Variants of a nanobody against the isomerase mll1393

The target is the uncharacterized isomerase mll1393 from Mesorhizobium japonicum.

Target sequence: MQTRNYLLYDVFTTERLAGNPLAVVLDCKGLDTIAMQAIAREFNLSETVFVLPPDNPKHKNRIRIFTPDYEMPFAGHPTVGSAIALAELAGESGAGIFVLEENIGPVRCAVSRHDGAAFAEFDLAKLPEPLQLEADPQAIGAALGLAPHEIGFENHRVAFWSAGVPYVTIPVANLEAAGRIRLDNQAWSELAPRKSEWAFASPYVYCRETVNHESAFHVRMIVPGTPSYEDPATGSAAAAFAGAIMHFDAPTDGISQLWIEQGLEMGRPSRIRLELTVQGGKLASARIGGHAVKVADGKLFI

Starting nanobody (VHH), numbered sequentially along the chain: ELQLVESGGGLVQAGGSLTVSCAASGFEFNRYAMGWSRQAPGKERELVAGISSGGSTYYADTVKGRFTISRDNAKNTLYLQMNSLKPEDTAMYYCARDNWGRYDFPDFDYWGQGTQVTVSG

A model of the two together, with the target as the first chain:
């Protein structure tokens, strides 16, 4: 019986037992897809990563990313967490740039230390694009358990954005309103656009008021369902949200770095760094980044 | 509110064909993926086939090539055409609706009462 070592990391956090958990299974050559899927189901985390030798010897590794139910071509916190975990395993403590091969393609990762902790970031392969949405604040409010006047702040309005995975970006008045949301699956299903032919887009709720003074926004992301699921930290949604920030806040030319806090209400405080490079009033590039911290390691007997 | 009512089950000889259908109400049918699950005696319920809101289909390996799922959005009706039936296809067949569009993958939670399909051999 062979074993596989695994690592558990909390991603988008400098503190253990916060952020978005990630299992990283090492030395996965020889595991087939059925075995990987079964292991991901066993961990029952948002995603589990399986580390493989790279196809291109100049690349760091190939990784495969699984939810408990299916394989993903790419995901934000698994990429950040894997980059940090692999760098730490190699004994690398300084800055480094390397490529992880993912099903979507090669992903260039930069790993460094930031505020005394390991930090990783990657360039968005696709910048956010606006999508059409016909929703009114009353319908949005009903789906979230909020009054219509609690939807919106300043010039920010409900919108629909995608940098690969589309999200309904929903401004709410303040932290108190954000804290009261309860997703009504029925009401949401009546207004939600699709993110694919199989799935509805999820709500990404945000406000300008924050718990941590270093944060630019407080956010929540809830996947509809029975049961519904609140994600502690959602990199693909932060990528889509960059579109809303560009549209409503219109940052000046140059490089802006914004911290986005998430997961506070569900008990896993997280922070995602969004970097925007603006040229001529338009988004030229963007990066998603964050910290990760090792929580545990162990062996799988499979 | 949400109701899924299956019909068309029965006894059929091995090698035969049968169509089961599902009348849906209480939700906007055309917005949801729909599917069929089955449960044989002493076994866990298994996904048999799915059809997205846009018409893309999914089939379990055990039924590929023999079963065809379809939907009529004007009638709020889901169908499963089952051909070349085998005794191991004997099960209660459940109409299912997706779990609020939770995953970008067939994921069904809401079921009807089922219709029995028995394949004799």
């Amino acid at each position: 019986m062979q074993t596989r070592n695994y690592l558990l990391y909390d991603v988008f956090t400098t503190e253990r037992l916060a952020g978005n958990p990630l299992a990283v299974v090492l030395d996965c050559k020889g595991l087939d897809t059925i075995a990987m899927q079964a292991i991901a189901r066993e961990f029952n985390l948002s995603e589990t990563v399986f580390v493989l030798p790279p196809d291109n010897p100049k690349h760091k590794n190939r990784i495969r990313i699984f939810t408990p139910d299916y394989e993903m071509p790419f995901a934000g916190h698994p990429t950040v967490g894997s980059a940090i975990a692999l760098a730490e395993l190699a004994g690398e403590s300084g800055a480094g740039i390397f490529v992880l091969e993912e099903n979507i393609g090669p992903v260039r990762c930069a790993v460094s230390r930031h505020d005394g902790a390991a930090f990783a970031e990657f360039d968005l392969a696709k910048l956010p694009e606006p999508l059409q949405l016909e929703a009114d604040p009353q319908a949005i409010g009903a789906a979230l358990g909020l009054a219509p006047h609690e939807i919106g702040f300043e010039n920010h309005r409900v919108a629909f954005w995608s940098a690969g995975v589309p999200y309904v970006t929903i401004p709410v008045a303040n932290l108190e309103a954000a804290g009261r949301i309860r997703l009504d699956n029925q009401a949401w299903s009546e207004l939600a656009p699709r993110k694919s032919e199989w799935a509805f887009a999820s709500p990404y709720v945000y406000c300008r008021e924050t718990v941590n003074h270093e944060s630019a926004f407080h956010v929540r992301m809830i996947v509809p369902g029975t049961p519904s699921y609140e994600d502690p930290a959602t990199g693909s949604a932060a990528a889509a949200f960059a579109g809303a920030i560009m549209h409503f806040d219109a940052p000046t030319d140059g490089i802006s770095q914004l911290w986005i806090e998430q997961g506070l209400e569900m008990g896993r405080p997280s922070r995602i760094r969004l970097e925007l490079t603006v040229q001529g009033g338009k988004l030229a590039s963007a990066r998603i980044g964050g910290h990760a911290v090792k929580v545990a390691d162990g062996k799988l007997f499979i | 509110e949400l109701q899924l009512v299956e019909s068309g089950g029965g006894l059929v000889q091995a090698g035969g064909s049968l169509t089961v259908s599902c009348a849906a109400s209480g939700f906007e049918f055309n917005r949801y993926a729909m599917g069929w699950s089955r449960q044989a005696p002493g076994k866990e319920r298994e996904l048999v086939a799915g059809i997205s809101s846009g018409g893309s289909t999914y089939y379990a390996d055990t039924v590929k090539g023999r079963f065809t799922i379809s939907r009529d959005n004007a009638k709020n009706t889901l169908y499963l055409q089952m051909n070349s039936l085998k005794p191991e296809d004997t099960a209660m067949y459940y109409c299912a609706r997706d779990n609020w569009g939770r995953y970008d993958f067939p994921d069904f939670d809401y079921w009807g009462q089922g219709t029995q399909v028995t394949v004799s051999g």

Every binding outcome is a prediction drawn from a modeled interface, so structures and outcomes alike are computed, not measured.

Carrying S52G and Y58K in CDR2, the binder is predicted to attach far less firmly than the starting design, which is the initial reference. In the reference, S52 hydrogen-bonds to target E197 and rests against E197 and W198, while binder Y58 only grazes W198. The mutant has no reliably modeled position on the target. Loss of the serine contacts may contribute, but the effects of the two changes cannot be separated.

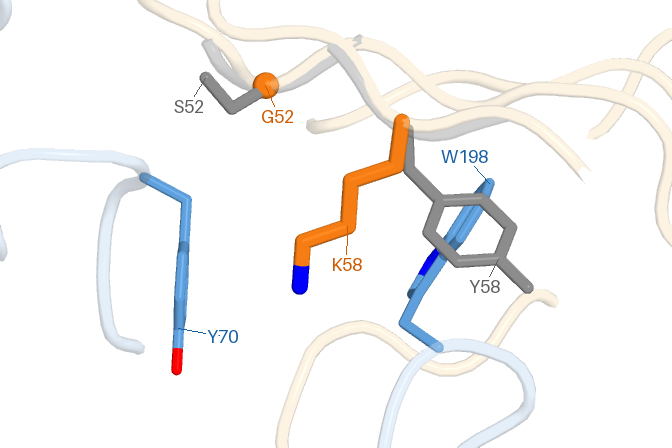
S52G and Y58K are shown with target Y70 and W198, the reference overlaid on the mutant pose, with old side chains in gray, new ones in orange and target residues in blue. Only one of the repeated predictions is pictured each time, with dashes for its possible hydrogen bonds; the text follows the consensus of the predictions, so the two can differ.

The CDR3 change R102Y makes the nanobody bind far worse in the prediction. R102 lies in light contact with target K195 and the loop from V223 to P227, whereas the tyrosine mutant cannot be placed with confidence. Such slight contacts do not readily explain so large a loss, although a rigid ring may fit poorly where a flexible, charged chain sits.

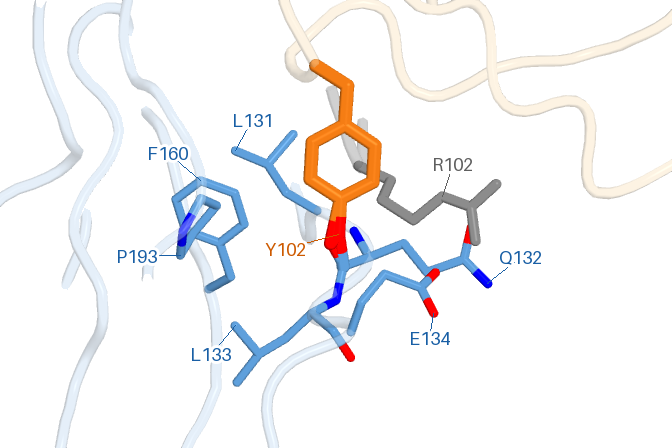
R102Y is shown with target L131, Q132, L133, E134, F160 and P193, the reference overlaid on the mutant pose.

In this model, W100F in CDR3 appears to leave the binder no better or worse at binding. W100 lies against target N185, Q186, S189, P224 and G225 and hydrogen-bonds to T226. Phenylalanine keeps N185, S189 and P224 and adds F200, but its ring cannot form the hydrogen bond. Binder G101 also loses its backbone bond to target F200, while binder D98 gains a salt bridge with target R194. Gains and losses seem to cancel, and the change is not kept.

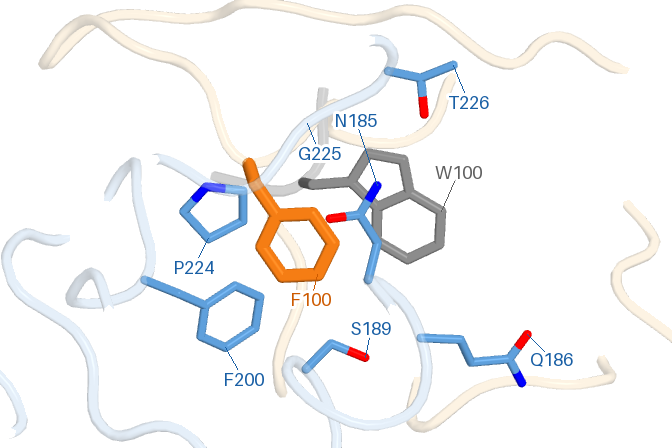
W100F is shown with target N185, Q186, S189, F200, P224, G225 and T226.

Against the same reference, the W100H mutant is computed to bind better. Histidine retains contact with target N185, Q186 and G225 and hydrogen-bonds to S189 instead of T226. Binder Y32 gives up its own bond to S189, while binder G26 and D109 gain bonds to target Q186 and T226, respectively. A smaller, polar ring may suit these largely polar neighbors better than tryptophan or phenylalanine does. This mutant becomes the reference.

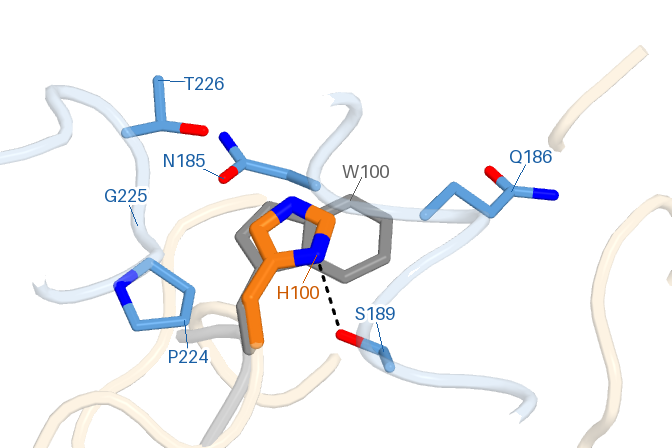
W100H is shown with target N185, Q186, S189, P224, G225 and T226.

With D98Y in CDR3, modeled binding drops sharply. D98 only brushes target W198, and the tyrosine packs against it. However, binder H100 loses contact with target N185, binder N99 loses contact with target G225, and the bond from binder G26 to target Q186 disappears. The added bulk probably disturbs the neighboring CDR3 residues, and D98 is retained.

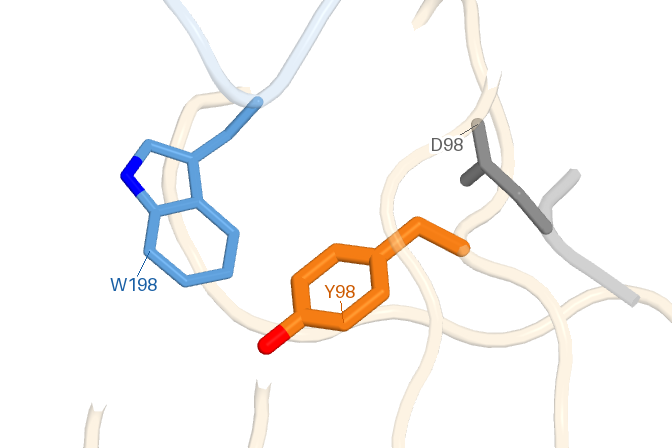
D98Y is shown with target W198.

D107Q, also in CDR3, leaves predicted affinity about as it is. The aspartate has no persistent contact with the target, and the glutamine only just reaches target D69. Elsewhere, binder Y32 regains its bond to target S189, while binder E28 and R31 lose their packing against target E190. Removing the negative charge appears to offer little by itself, and the reference is unchanged.

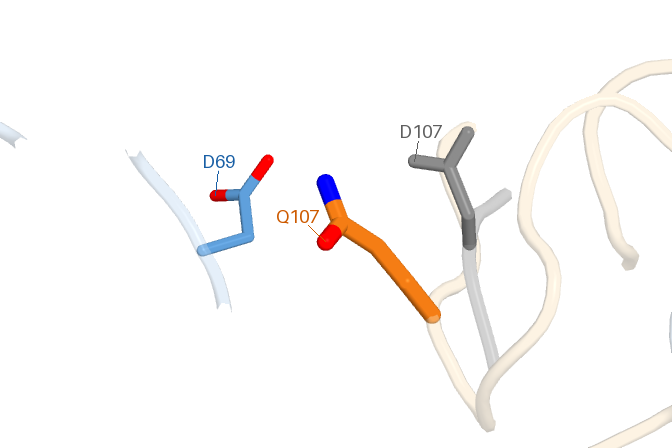
D107Q is shown with target D69.

Carrying D107R, the binder is expected to attach more firmly. Where the aspartate has no steady partner, arginine forms a salt bridge with D69 in a target loop. Since neutral glutamine brings no gain, the length and positive charge of arginine are the likely cause. The improvement comes although the hydrogen bonds gained by binder G26, H100 and D109 are lost, with binder Y32 again bonding to target S189. The reference now carries W100H and D107R.

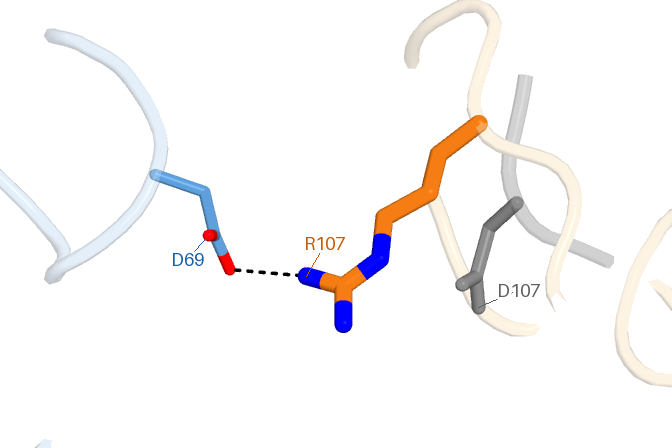
D107R is shown with target D69.

The CDR1 change E28D makes little difference to predicted binding. E28 lies against E190 on a target helix, bringing two negative charges together. The shorter aspartate gives up the packing but remains close to E190, so the presumed repulsion persists. The change is not carried forward.

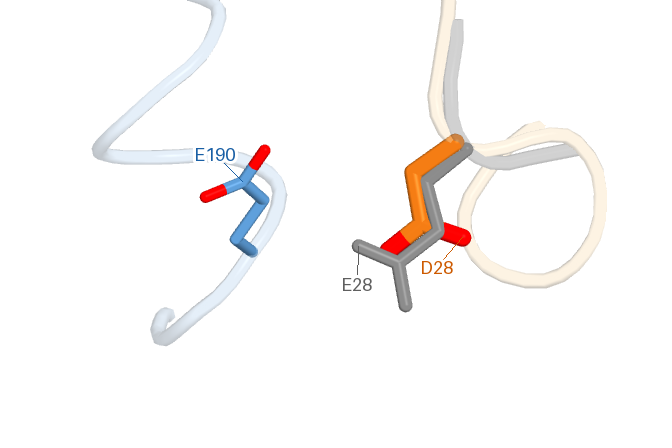
E28D is shown with target E190.

In this model, E28T appears to leave the binder worse at binding the target. Threonine removes the like-charge pairing and hydrogen-bonds to target E190 through both side chain and backbone, so the local contacts do not explain the result. Elsewhere, binder R31 loses contact with target F200, binder S53 with target R194, and binder N99 with target G225. The branched side chain may shift the binder at the expense of these contacts, and the reference stands.

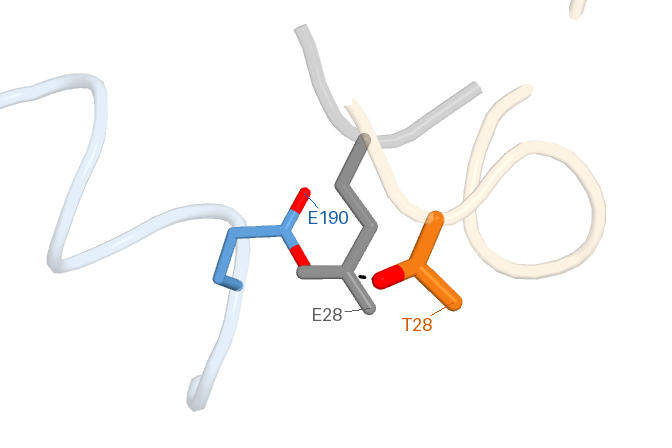
E28T is shown with target E190.

Compared with the reference, the R102I mutant is computed to bind far worse. In this background, R102 rests on target P224 and hydrogen-bonds to the backbone of P227. Isoleucine instead lies against target D69 and Y70, and binder R31 and S53 lose their contacts with target F200 and R194. Together with R102Y, this suggests that the long, polar arginine helps seat CDR3 on the P224 loop in a way that more hydrophobic residues do not. R102 is retained.

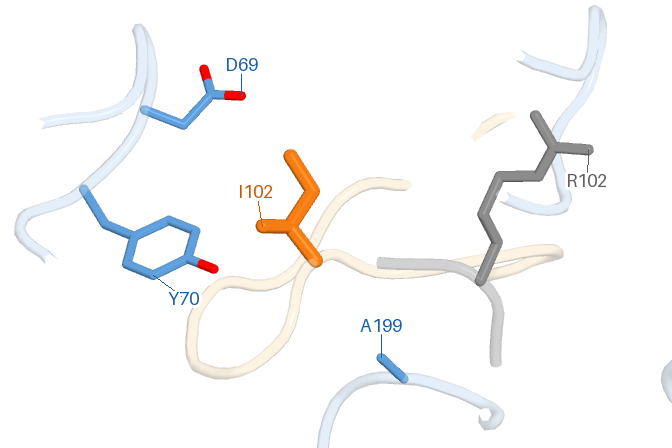
R102I is shown with target D69, Y70 and A199, the reference overlaid on the mutant pose.

With E28S, modeled binding rises. Serine replaces the like-charge contact at target E190 with a hydrogen bond, and the rest of the interface is preserved. Aspartate keeps the charge, and threonine removes it but sheds contacts elsewhere, so the position appears to favor a small, neutral, unbranched hydrogen-bond donor. E28S joins W100H and D107R in the reference.

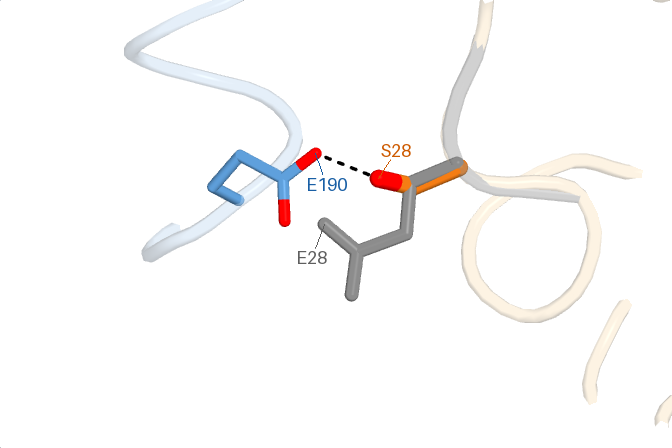
E28S is shown with target E190.

P106M in CDR3 weakens predicted affinity. Proline and methionine both lie against target W198, and the mutant even adds packing from binder R31 to target E190 and from binder D104 to target A199. The contacts do not account for the loss, though the rigidity of proline may help hold the loop in shape. P106 is kept.

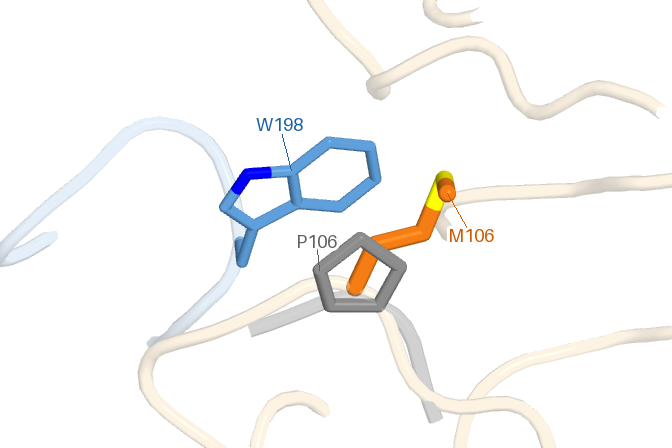
P106M is shown with target W198.

Carrying S52N, the binder is predicted to attach far less firmly. S52 sits against target E197 and W198, and asparagine keeps both contacts while adding hydrogen bonds to the side chain and backbone of E197. Farther away, CDR1 gains contacts with target E190, but binder Y32 loses its bond to target S189 and binder N99 leaves target G225. The larger side chain may displace the binder at a cost that the new bonds do not repay, and the change is dropped.

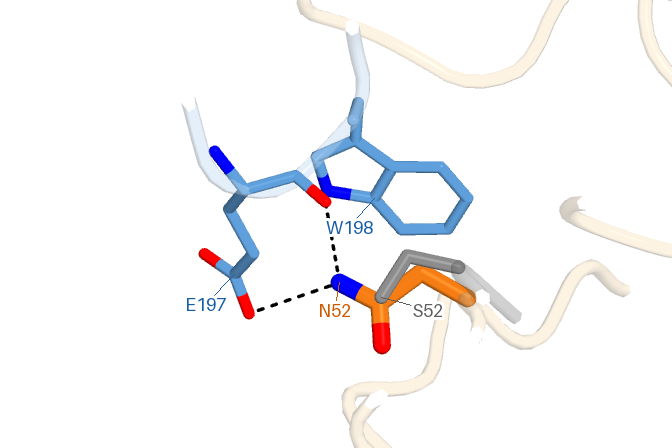
S52N is shown with target E197 and W198.

The CDR2 change S56E makes the nanobody bind far worse in the prediction. S56 hydrogen-bonds to target E197, whereas glutamate sets a negative charge beside it. The new side chain touches target E197 and W198 and bonds to the latter, but binder R31, Y32 and N99 each lose a contact. Charge repulsion is the likely cause, and the reference is unchanged.

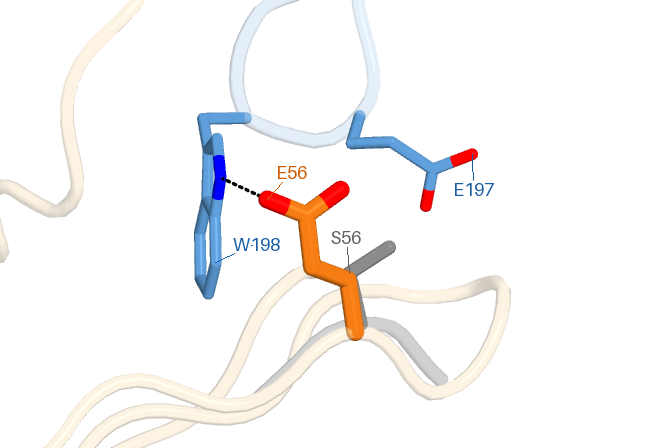
S56E is shown with target E197 and W198.

The best design of the series carries E28S, W100H and D107R. It is predicted to bind far better than the starting nanobody, and its interface is modeled with confidence.

Final sequence: ELQLVESGGGLVQAGGSLTVSCAASGFSFNRYAMGWSRQAPGKERELVAGISSGGSTYYADTVKGRFTISRDNAKNTLYLQMNSLKPEDTAMYYCARDNHGRYDFPRFDYWGQGTQVTVSG

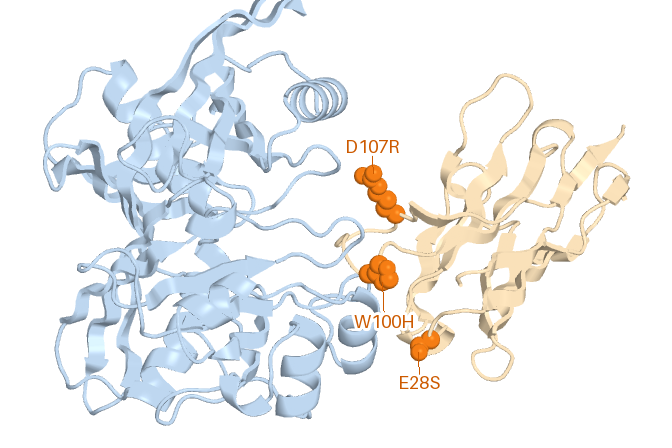
The final complex is shown with the target in pale blue, the binder in pale orange and the side chains that differ from the start as orange spheres.

The predictions favor a binder that meets the acidic residues of this target with positive charge or small hydrogen-bond donors: arginine at 107 for target D69, serine at 28 for target E190 and serine at 56 for target E197. In CDR3 they favor a compact polar ring at 100, against target N185 and G225, and arginine at 102, which bonds to the backbone of target P224 and P227. Binder A33, S52, Y58 and P106 surround target W198, with serine preferred at 52 and proline at 106. Binder R31, Y32, S53, N99, G101 and D104 supply further hydrogen bonds, and F105 covers target D69 and Y70, although no mutant tests these positions. The predictions disfavor acidic side chains beside target E190 or E197, threonine at 28, added bulk at 52 or 98, methionine at 106, and tyrosine or isoleucine at 102. Extra contacts at one position are a poor guide to predicted affinity unless the rest of the interface is also examined.